# Substitutions in a minibinder against an ENTH domain-containing protein

Target, an ENTH domain-containing protein from Euteleostomi: MRGDWGGAGARPISPPLTSLLQTVSINKAINAQEVAVKEKHARTCILGTHHEKGAQTFWSVVNRLPLSGNAVLCWKFCHVFHKLLRDGHSNVLKDSVRYKNELSDMSRMWFSA

Starting minibinder: MKDKEILELLMEKVFEILKKVYRRMEEKGRPSEDLIRAYKQLKKDKKPRDFFFDEPEGEEEFEEDDEEEEIFRKLEEEDD

This is the structural model for those sequences.
């Protein structure tokens, strides 16, 4: 399965905002550790939205997180999402409005206990 | 829908969730000091696009650079 496609050239690039690196940064920002979101990881999440011009990777990761079952995860999600809404690419808004019902469900779930 | 209206709707939802989650954490135990401080900072500054106020100290953060580089290095090696 190993094809030598093309460029044997060097890979000097530092692709800090590839989809994979974005996913890693999101998972480091939003986890179950009871500490505040680290600014570096939040900033990388913000930059990721500018790189991809949207929030598709952010939501791809978040949709797999058990936010309803863990208050720390939910808190950190809100913190990072707030930063994306403030400083992320403008398409974050359009990519996120489709999840408004899921956000309402989260709010309702924490209230109805 | 206009972007401004979308932003206000989403921010409202975010703070609604944050407030309720914070209350749950208080009921079950004390949230960590870091989470309490972060919540208070977010409440103080609700302006879109104003993010700078969230700079308490970040001492824990500069050790994380090495972790990110390690992960990045692993991904590059796997891609080869």
């Amino acid at each position: 399965m190993r094809g030598d496609w093309g460029g044997a050239g060097a890979r000097p690039i530092s692709p800090p905002l590839t989809s994979l690196l974005q996913t890693v940064s999101i998972n480091k920002a939003i986890n179950a550790q009871e500490v505040a979101v680290k600014e570096k990881h939040a900033r990388t999440c913000i930059l990721g939205t500018h790189h991809e011009k949207g929030a598709q990777t952010f939501w791809s990761v978040v949709n797999r997180l058990p936010l309803s079952g863990n208050a720390v995860l939910c808190w950190k999600f809100c913190h990072v999402f707030h930063k994306l809404l403030r400083d992320g690419h403008s398409n974050v808004l359009k990519d996120s409005v489709r999840y408004k019902n899921e956000l309402s469900d989260m709010s309702r779930m924490w209230f109805s206990a | 829908m206009k972007d401004k209206e979308i932003l206000e709707l989403l921010m409202e939802k975010v703070f609604e969730i944050l407030k309720k989650v914070y209350r749950r954490m208080e009921e079950k135990g004390r949230p960590s000091e870091d989470l309490i401080r972060a919540y208070k900072q977010l409440k103080k500054d609700k302006k879109p696009r104003d993010f700078f106020f969230d700079e308490p100290e970040g001492e824990e953060e500069f050790e994380e650079d090495d972790e990110e580089e390690e992960i990045f290095r692993k991904l590059e090696e796997e891609d080869d």

Every structure and binding effect described here was predicted by computation, and none was measured.

## p.Asp3Leu + p.Lys13Glu

This helix 1 mutant scored level with the starting design, which remained the parent sequence. Leu3 kept the contact with target Leu93 and added Lys94. Glu13, like the lysine, lay against target Leu103 and hydrogen-bonded to Ser104, suggesting that neither contact required a positive charge.

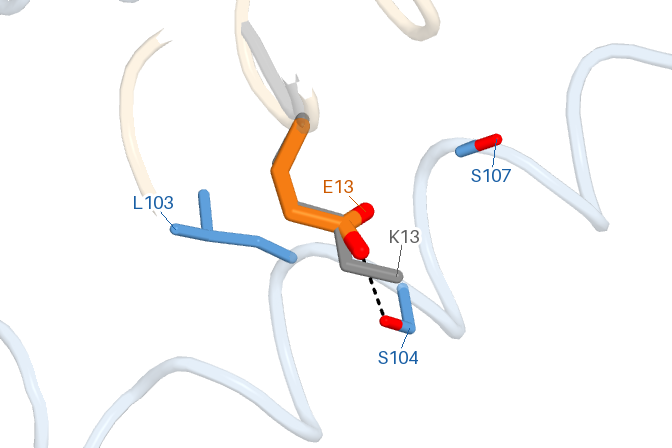
p.Lys13Glu beside target Leu103, Ser104 and Ser107, with the old side chain gray, the new one orange and target residues blue. Dashes in these pictures mark polar contacts in a single prediction; the text counts only contacts that most of the models share.

## p.Arg30Glu + p.Asp34Glu

Predicted affinity was essentially unchanged, and neither substitution was kept. In helix 2, binder position 34 traded packing against target Val35 and Ala36 for a hydrogen bond to the Ala36 backbone, perhaps an even exchange. Loop position 30, previously free, only grazed target Glu34.

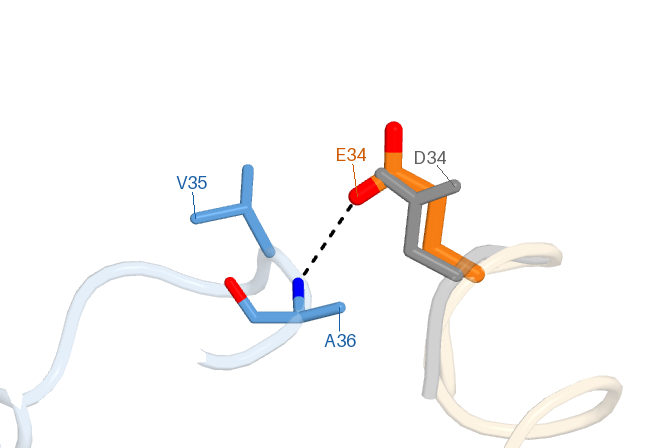
p.Asp34Glu with target Val35 and Ala36.

## p.Glu64Pro + p.Glu67Met

By the model, this mutant was about as likely to bind as the parent sequence, which stayed. Pro64 gave up a faint loop contact with target Lys40, and Met67 in helix 3 lost the salt bridge to target Lys28. Neither interaction appeared essential.

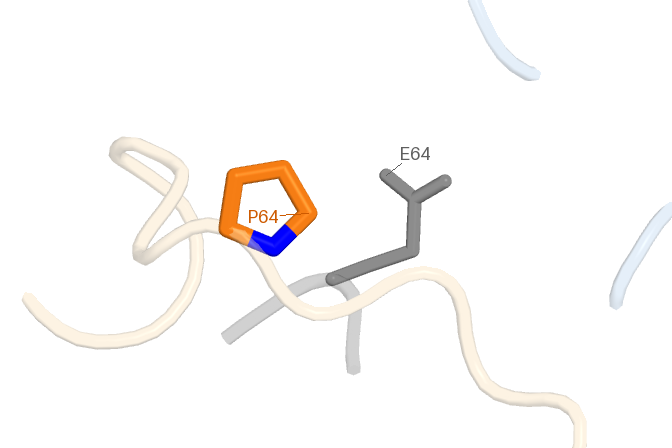
p.Glu64Pro, with the old binder overlaid on the new pose and no target residue close enough to draw.

## p.Val14Leu + p.Asp34Trp

Predicted binding held steady, and the pair was set aside. Leu14 in helix 1 added target His82 to the valine's partners, Cys78 and Phe81. Trp34 kept target Val35, lost Ala36 and reached Glu34, Val72 and Trp75. The larger side chains touched more of the target without evident benefit.

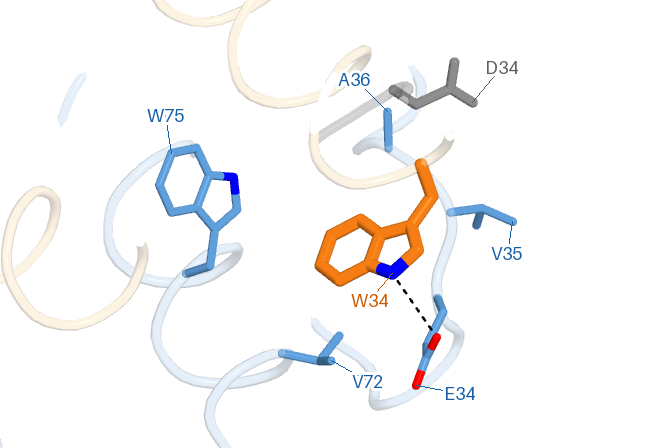
p.Asp34Trp among target Glu34, Val35, Ala36, Val72 and Trp75.

## p.Glu61Ile + p.Glu76Asp

The mutant scored about the same as the parent sequence and did not replace it. Although the binder shifted, neither loop position 61 nor helix 3 position 76 engaged the target steadily, before or after.

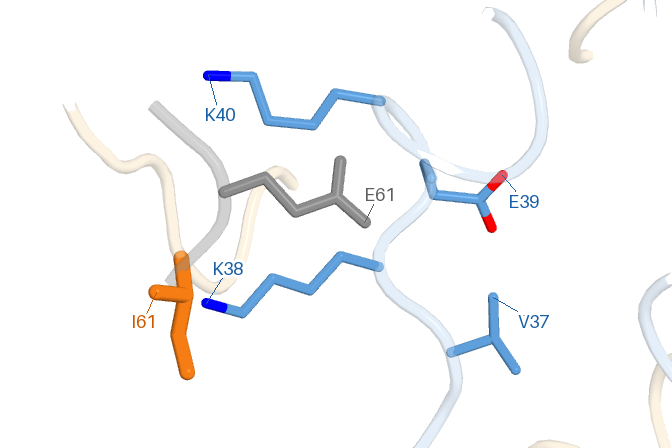
p.Glu61Ile with target Val37, Lys38, Glu39 and Lys40.

## p.Pro31Leu + p.Glu64Leu

The modelled interface improved, and this mutant became the parent sequence. Neither loop leucine held a lasting target contact; Pro31 had made none, and Glu64 had only brushed target Lys40.

As the binder repositioned, its Tyr22 hydrogen-bonded to target Trp75, its Arg30 formed a salt bridge with target Glu34, and its Leu42 gained a backbone hydrogen bond to target His82. Binder Lys20 lost its hydrogen bond to target Ser107, and binder Asp34 left target Ala36. The benefit was probably indirect and could not be assigned to either substitution.

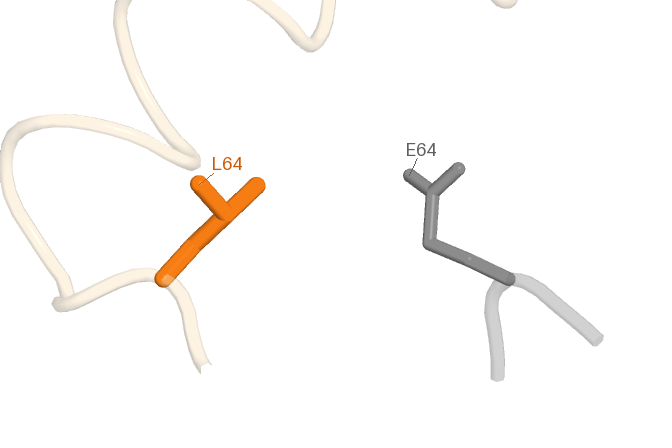
p.Glu64Leu, with the old binder overlaid on the new pose and no target residue within drawing range.

## p.Val21Leu + p.Leu42Val

Predicted affinity increased, and both substitutions were carried forward. In helix 1, binder Leu21 kept target Cys74 and Trp75 and also reached Ala71 and Phe111. In helix 2, Val42 still rested on target His82 but lost the backbone hydrogen bond to it and the contact with His79.

In the shifted pose, binder Asp34 engaged target Val35 and Ala36, while binder Phe15 and Tyr22 released target His82 and Trp75, respectively. Leucine may have filled a hydrophobic patch better than valine, though neither substitution was tested alone.

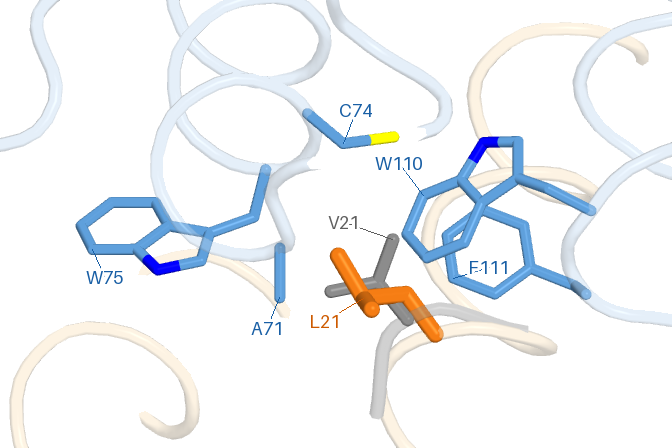
p.Val21Leu among target Ala71, Cys74, Trp75, Trp110 and Phe111.

## p.Leu7Val + p.Phe53Val

Predicted binding hardly moved, so the parent sequence stood. The shorter Val7 in helix 1 retained target Leu93 but lost Leu85, and loop position 53 stayed out of contact. New packing elsewhere, including binder Phe62 against target Thr44 and His51, may have compensated.

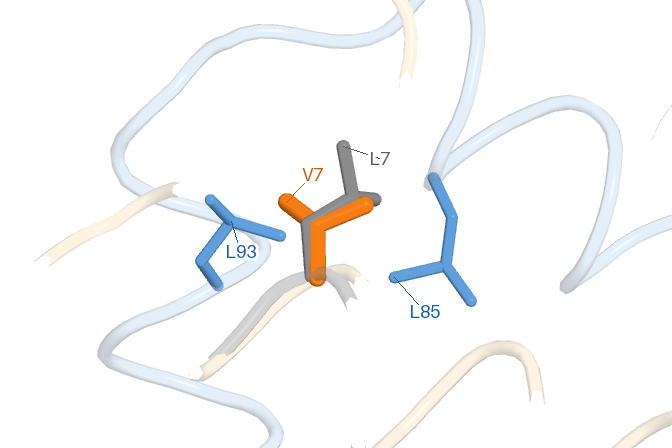
p.Leu7Val beside target Leu85 and Leu93.

## p.Gln41Ser + p.Phe53Tyr

This pair scored on a par with the parent sequence and was not retained. Gln41 in helix 2 had hydrogen-bonded to target His79, whereas the shorter serine only skimmed His79 and His82. Tyr53 made a marginal new contact with target Asp87. The hydrogen bond seemed dispensable here.

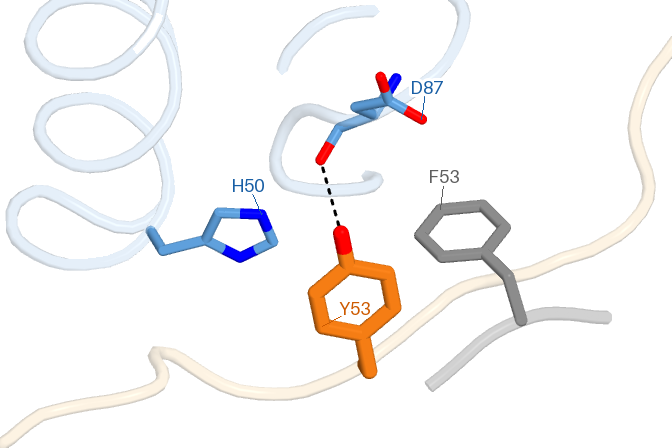
p.Phe53Tyr with target His50 and Asp87, the old binder overlaid on the new pose.

## p.Ala38Asn + p.Glu68Gln

The modelled interface deteriorated sharply, and the mutant was dropped. Ala38 in helix 2 had sat against target Trp75 and His79; asparagine kept only His79. Gln68 in helix 3 lost a slight contact with target Thr44. The binder moved, breaking its Gln41 hydrogen bond and its Asp45 packing against target Arg86. A larger, polar residue may have fitted poorly at position 38.

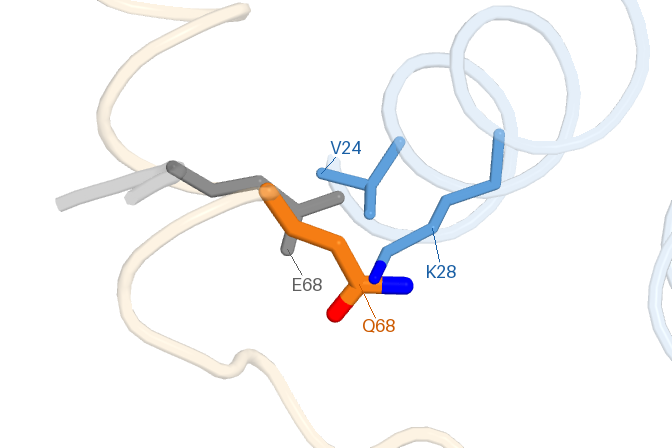
p.Glu68Gln with target Val24 and Lys28, the old binder overlaid on the new pose.

## p.Leu18Lys + p.Leu64Val

Predicted binding was much weaker, and the parent sequence was retained. Lys18 in helix 1 met the same target residues as leucine, Trp75 and Cys78, but placing a charge against these largely nonpolar side chains was probably costly. Binder Leu64, which by now lay against target Leu21, gave way to a valine that only grazed target Lys40, another possible cost.

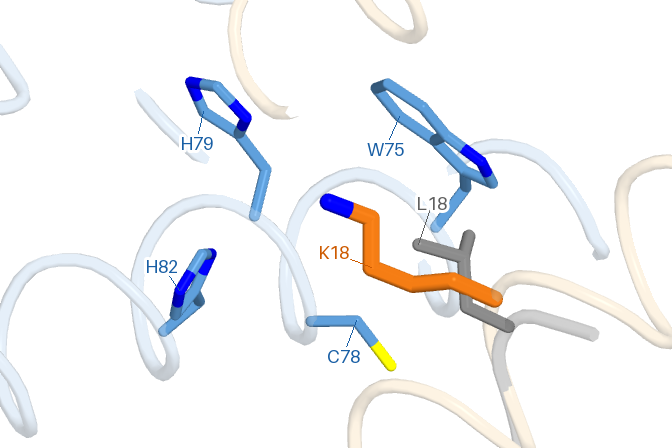
p.Leu18Lys among target Trp75, Cys78, His79 and His82.

## p.Leu18Val + p.Glu59Lys

The mutant scored below the parent sequence and was discarded. Val18 retained target Cys78 but no longer reached Trp75, while loop position 59 had no stable contact in either form. Together with the lysine mutant, this suggested that position 18 needed both reach and nonpolar character.

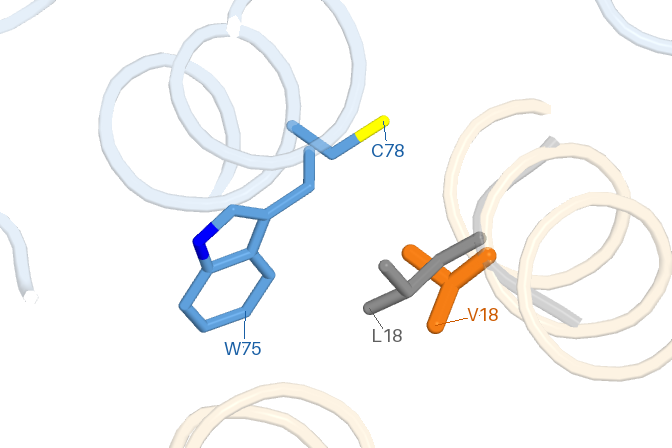
p.Leu18Val beside target Trp75 and Cys78.

## p.Ile17Met + p.Phe62Ile

By the model, this mutant was far less likely to bind, and it was not kept. Met17 in helix 1 preserved the contacts with target Cys78, Leu103, Met106 and Ser107 and added Cys74. Loop position 62 exchanged packing against target Leu47 for a glancing contact with Thr44. The contacts did not clearly explain so large a loss; flexible methionine may have fitted less snugly than isoleucine.

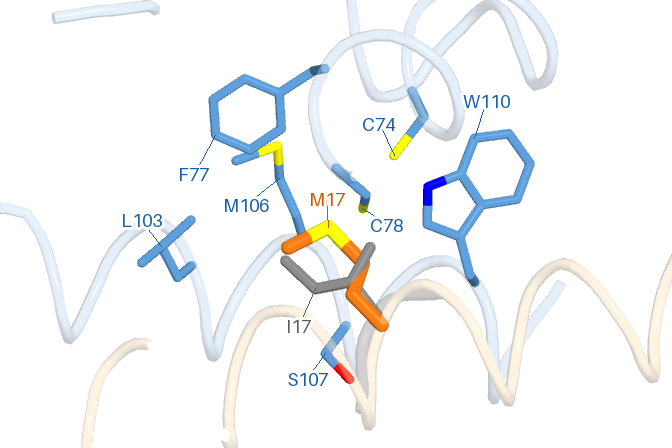
p.Ile17Met among target residues including Cys74, Cys78, Leu103, Met106 and Ser107.

## p.Ile17Leu + p.Phe51Leu

Predicted affinity decreased steeply, leaving the parent sequence in place. Leu17 gained target Cys74 but lost Leu103. Loop position 51 left target Leu93 and only brushed Arg86, and binder Asp34 lost contacts as the pose changed. Both replacements of Ile17 were hydrophobic, so its beta-branched shape may have mattered, although each came with a lost phenylalanine contact.

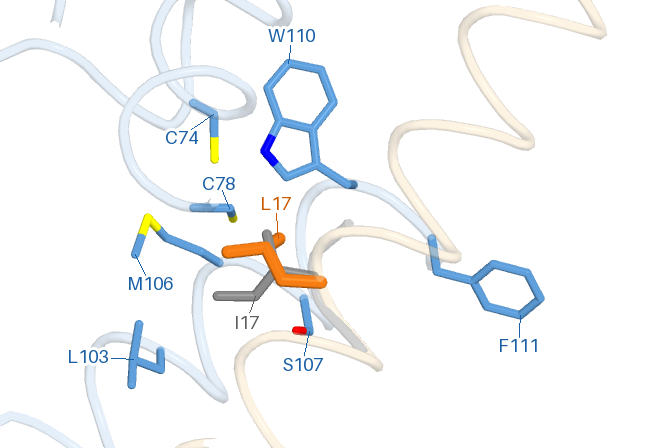
p.Ile17Leu among target residues including Cys74, Cys78, Leu103, Met106 and Ser107.

## p.Leu21Arg + p.Arg49Gln

This pair scored far below the parent sequence and was abandoned. Binder Arg21 kept target Ala71 and Cys74 and reached Trp110, but lost Trp75 and Phe111. Its charge probably suited this hydrophobic patch less than valine or leucine had. In the loop, Gln49 removed both a salt bridge to target Asp87 and a like-charge approach to Arg86, so the cause remained uncertain.

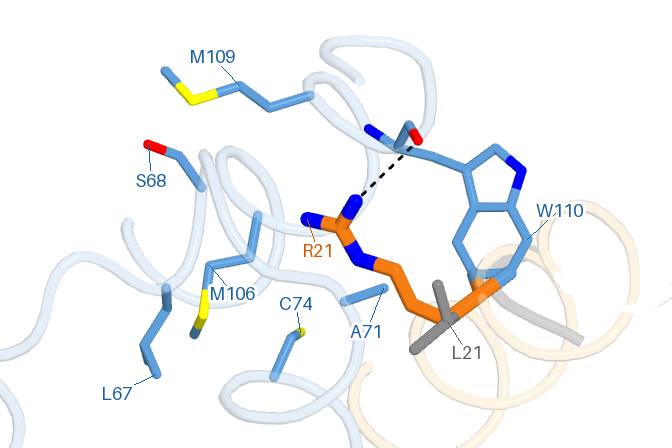
p.Leu21Arg with target residues including Ala71, Cys74 and Trp110.

## p.Lys13Ile + p.Lys20Tyr

Predicted binding was stronger, and this helix 1 mutant became the parent sequence. Ile13 kept target Leu103 while giving up Lys100 and the hydrogen bond to Ser104. Tyr20 lay against target Trp110 and Phe111, where lysine had met Ser107 and Phe111.

The binder resettled: its Glu16 hydrogen-bonded to target Ser107, its Arg24 reached target Trp110, and its Leu10 left target Leu93. Aromatic packing by Tyr20 may have helped, as may removing a positive charge near target Lys100; the two effects were not separated.

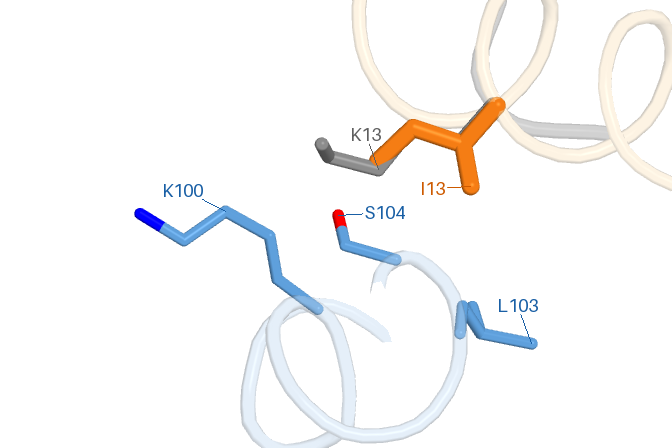
p.Lys13Ile beside target Lys100, Leu103 and Ser104.

## p.Arg49Trp + p.Phe51Leu

The modelled interface was about as good as before, and the parent sequence stayed. Trp49 removed the like-charge approach to target Arg86 without making a steady contact, while Leu51 settled against that arginine. In this parent sequence, binder Arg49 already lacked its salt bridge and Phe51 its packing, so there may have been little to lose.

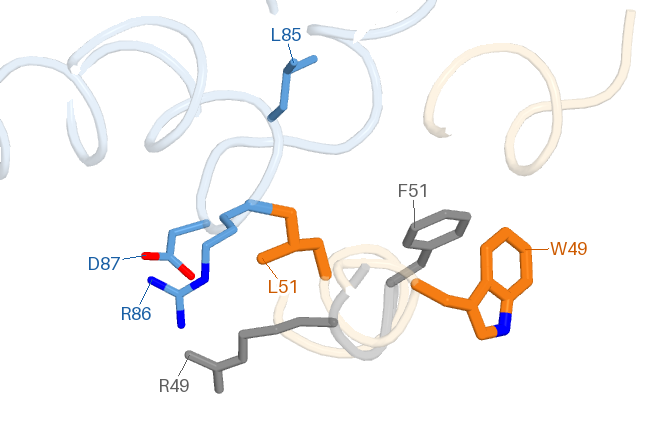
p.Arg49Trp + p.Phe51Leu with target Leu85, Arg86 and Asp87, the old binder overlaid on the new pose.

## Final design

The best design scored far above the start, with a confidently predicted interface. It carried p.Lys13Ile + p.Lys20Tyr + p.Val21Leu + p.Pro31Leu + p.Leu42Val + p.Glu64Leu.

Final sequence: MKDKEILELLMEIVFEILKYLYRRMEEKGRLSEDLIRAYKQVKKDKKPRDFFFDEPEGEEEFELDDEEEEIFRKLEEEDD

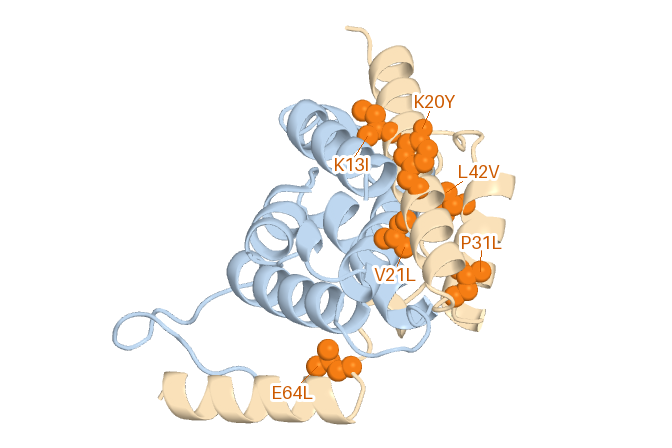
The final complex, with the target pale blue, the binder pale orange and side chains that differ from the start as orange spheres.

## What the predictions favored

The predictions favored a hydrophobic face on binder helix 1. Its Ile6, Leu7, Leu10 and Met11 covered the target patch around Leu85, Leu93 and Val97, and its Ile13 and Val14 continued toward target Leu103 and Phe81. The apparent preferences, all inferred from paired substitutions, were isoleucine at 17 against target Cys78 and Leu103, leucines at 18 and 21 long enough to cover the area around target Trp75, and tyrosine at 20 beside target Trp110 and Phe111.

On helix 2, the model favored a small alanine at 38 against target Trp75 and His79, accepted valine at 42 against target His82, and tolerated changes at 34 and 41. Loop leucines at 31 and 64 were favored as a pair, the latter eventually meeting target Leu21.

The predictions argued against positive charge at binder positions 18 and 21, shortening 18, reshaping 17, and a larger polar residue at 38. Extra contacts alone did not reliably increase predicted affinity.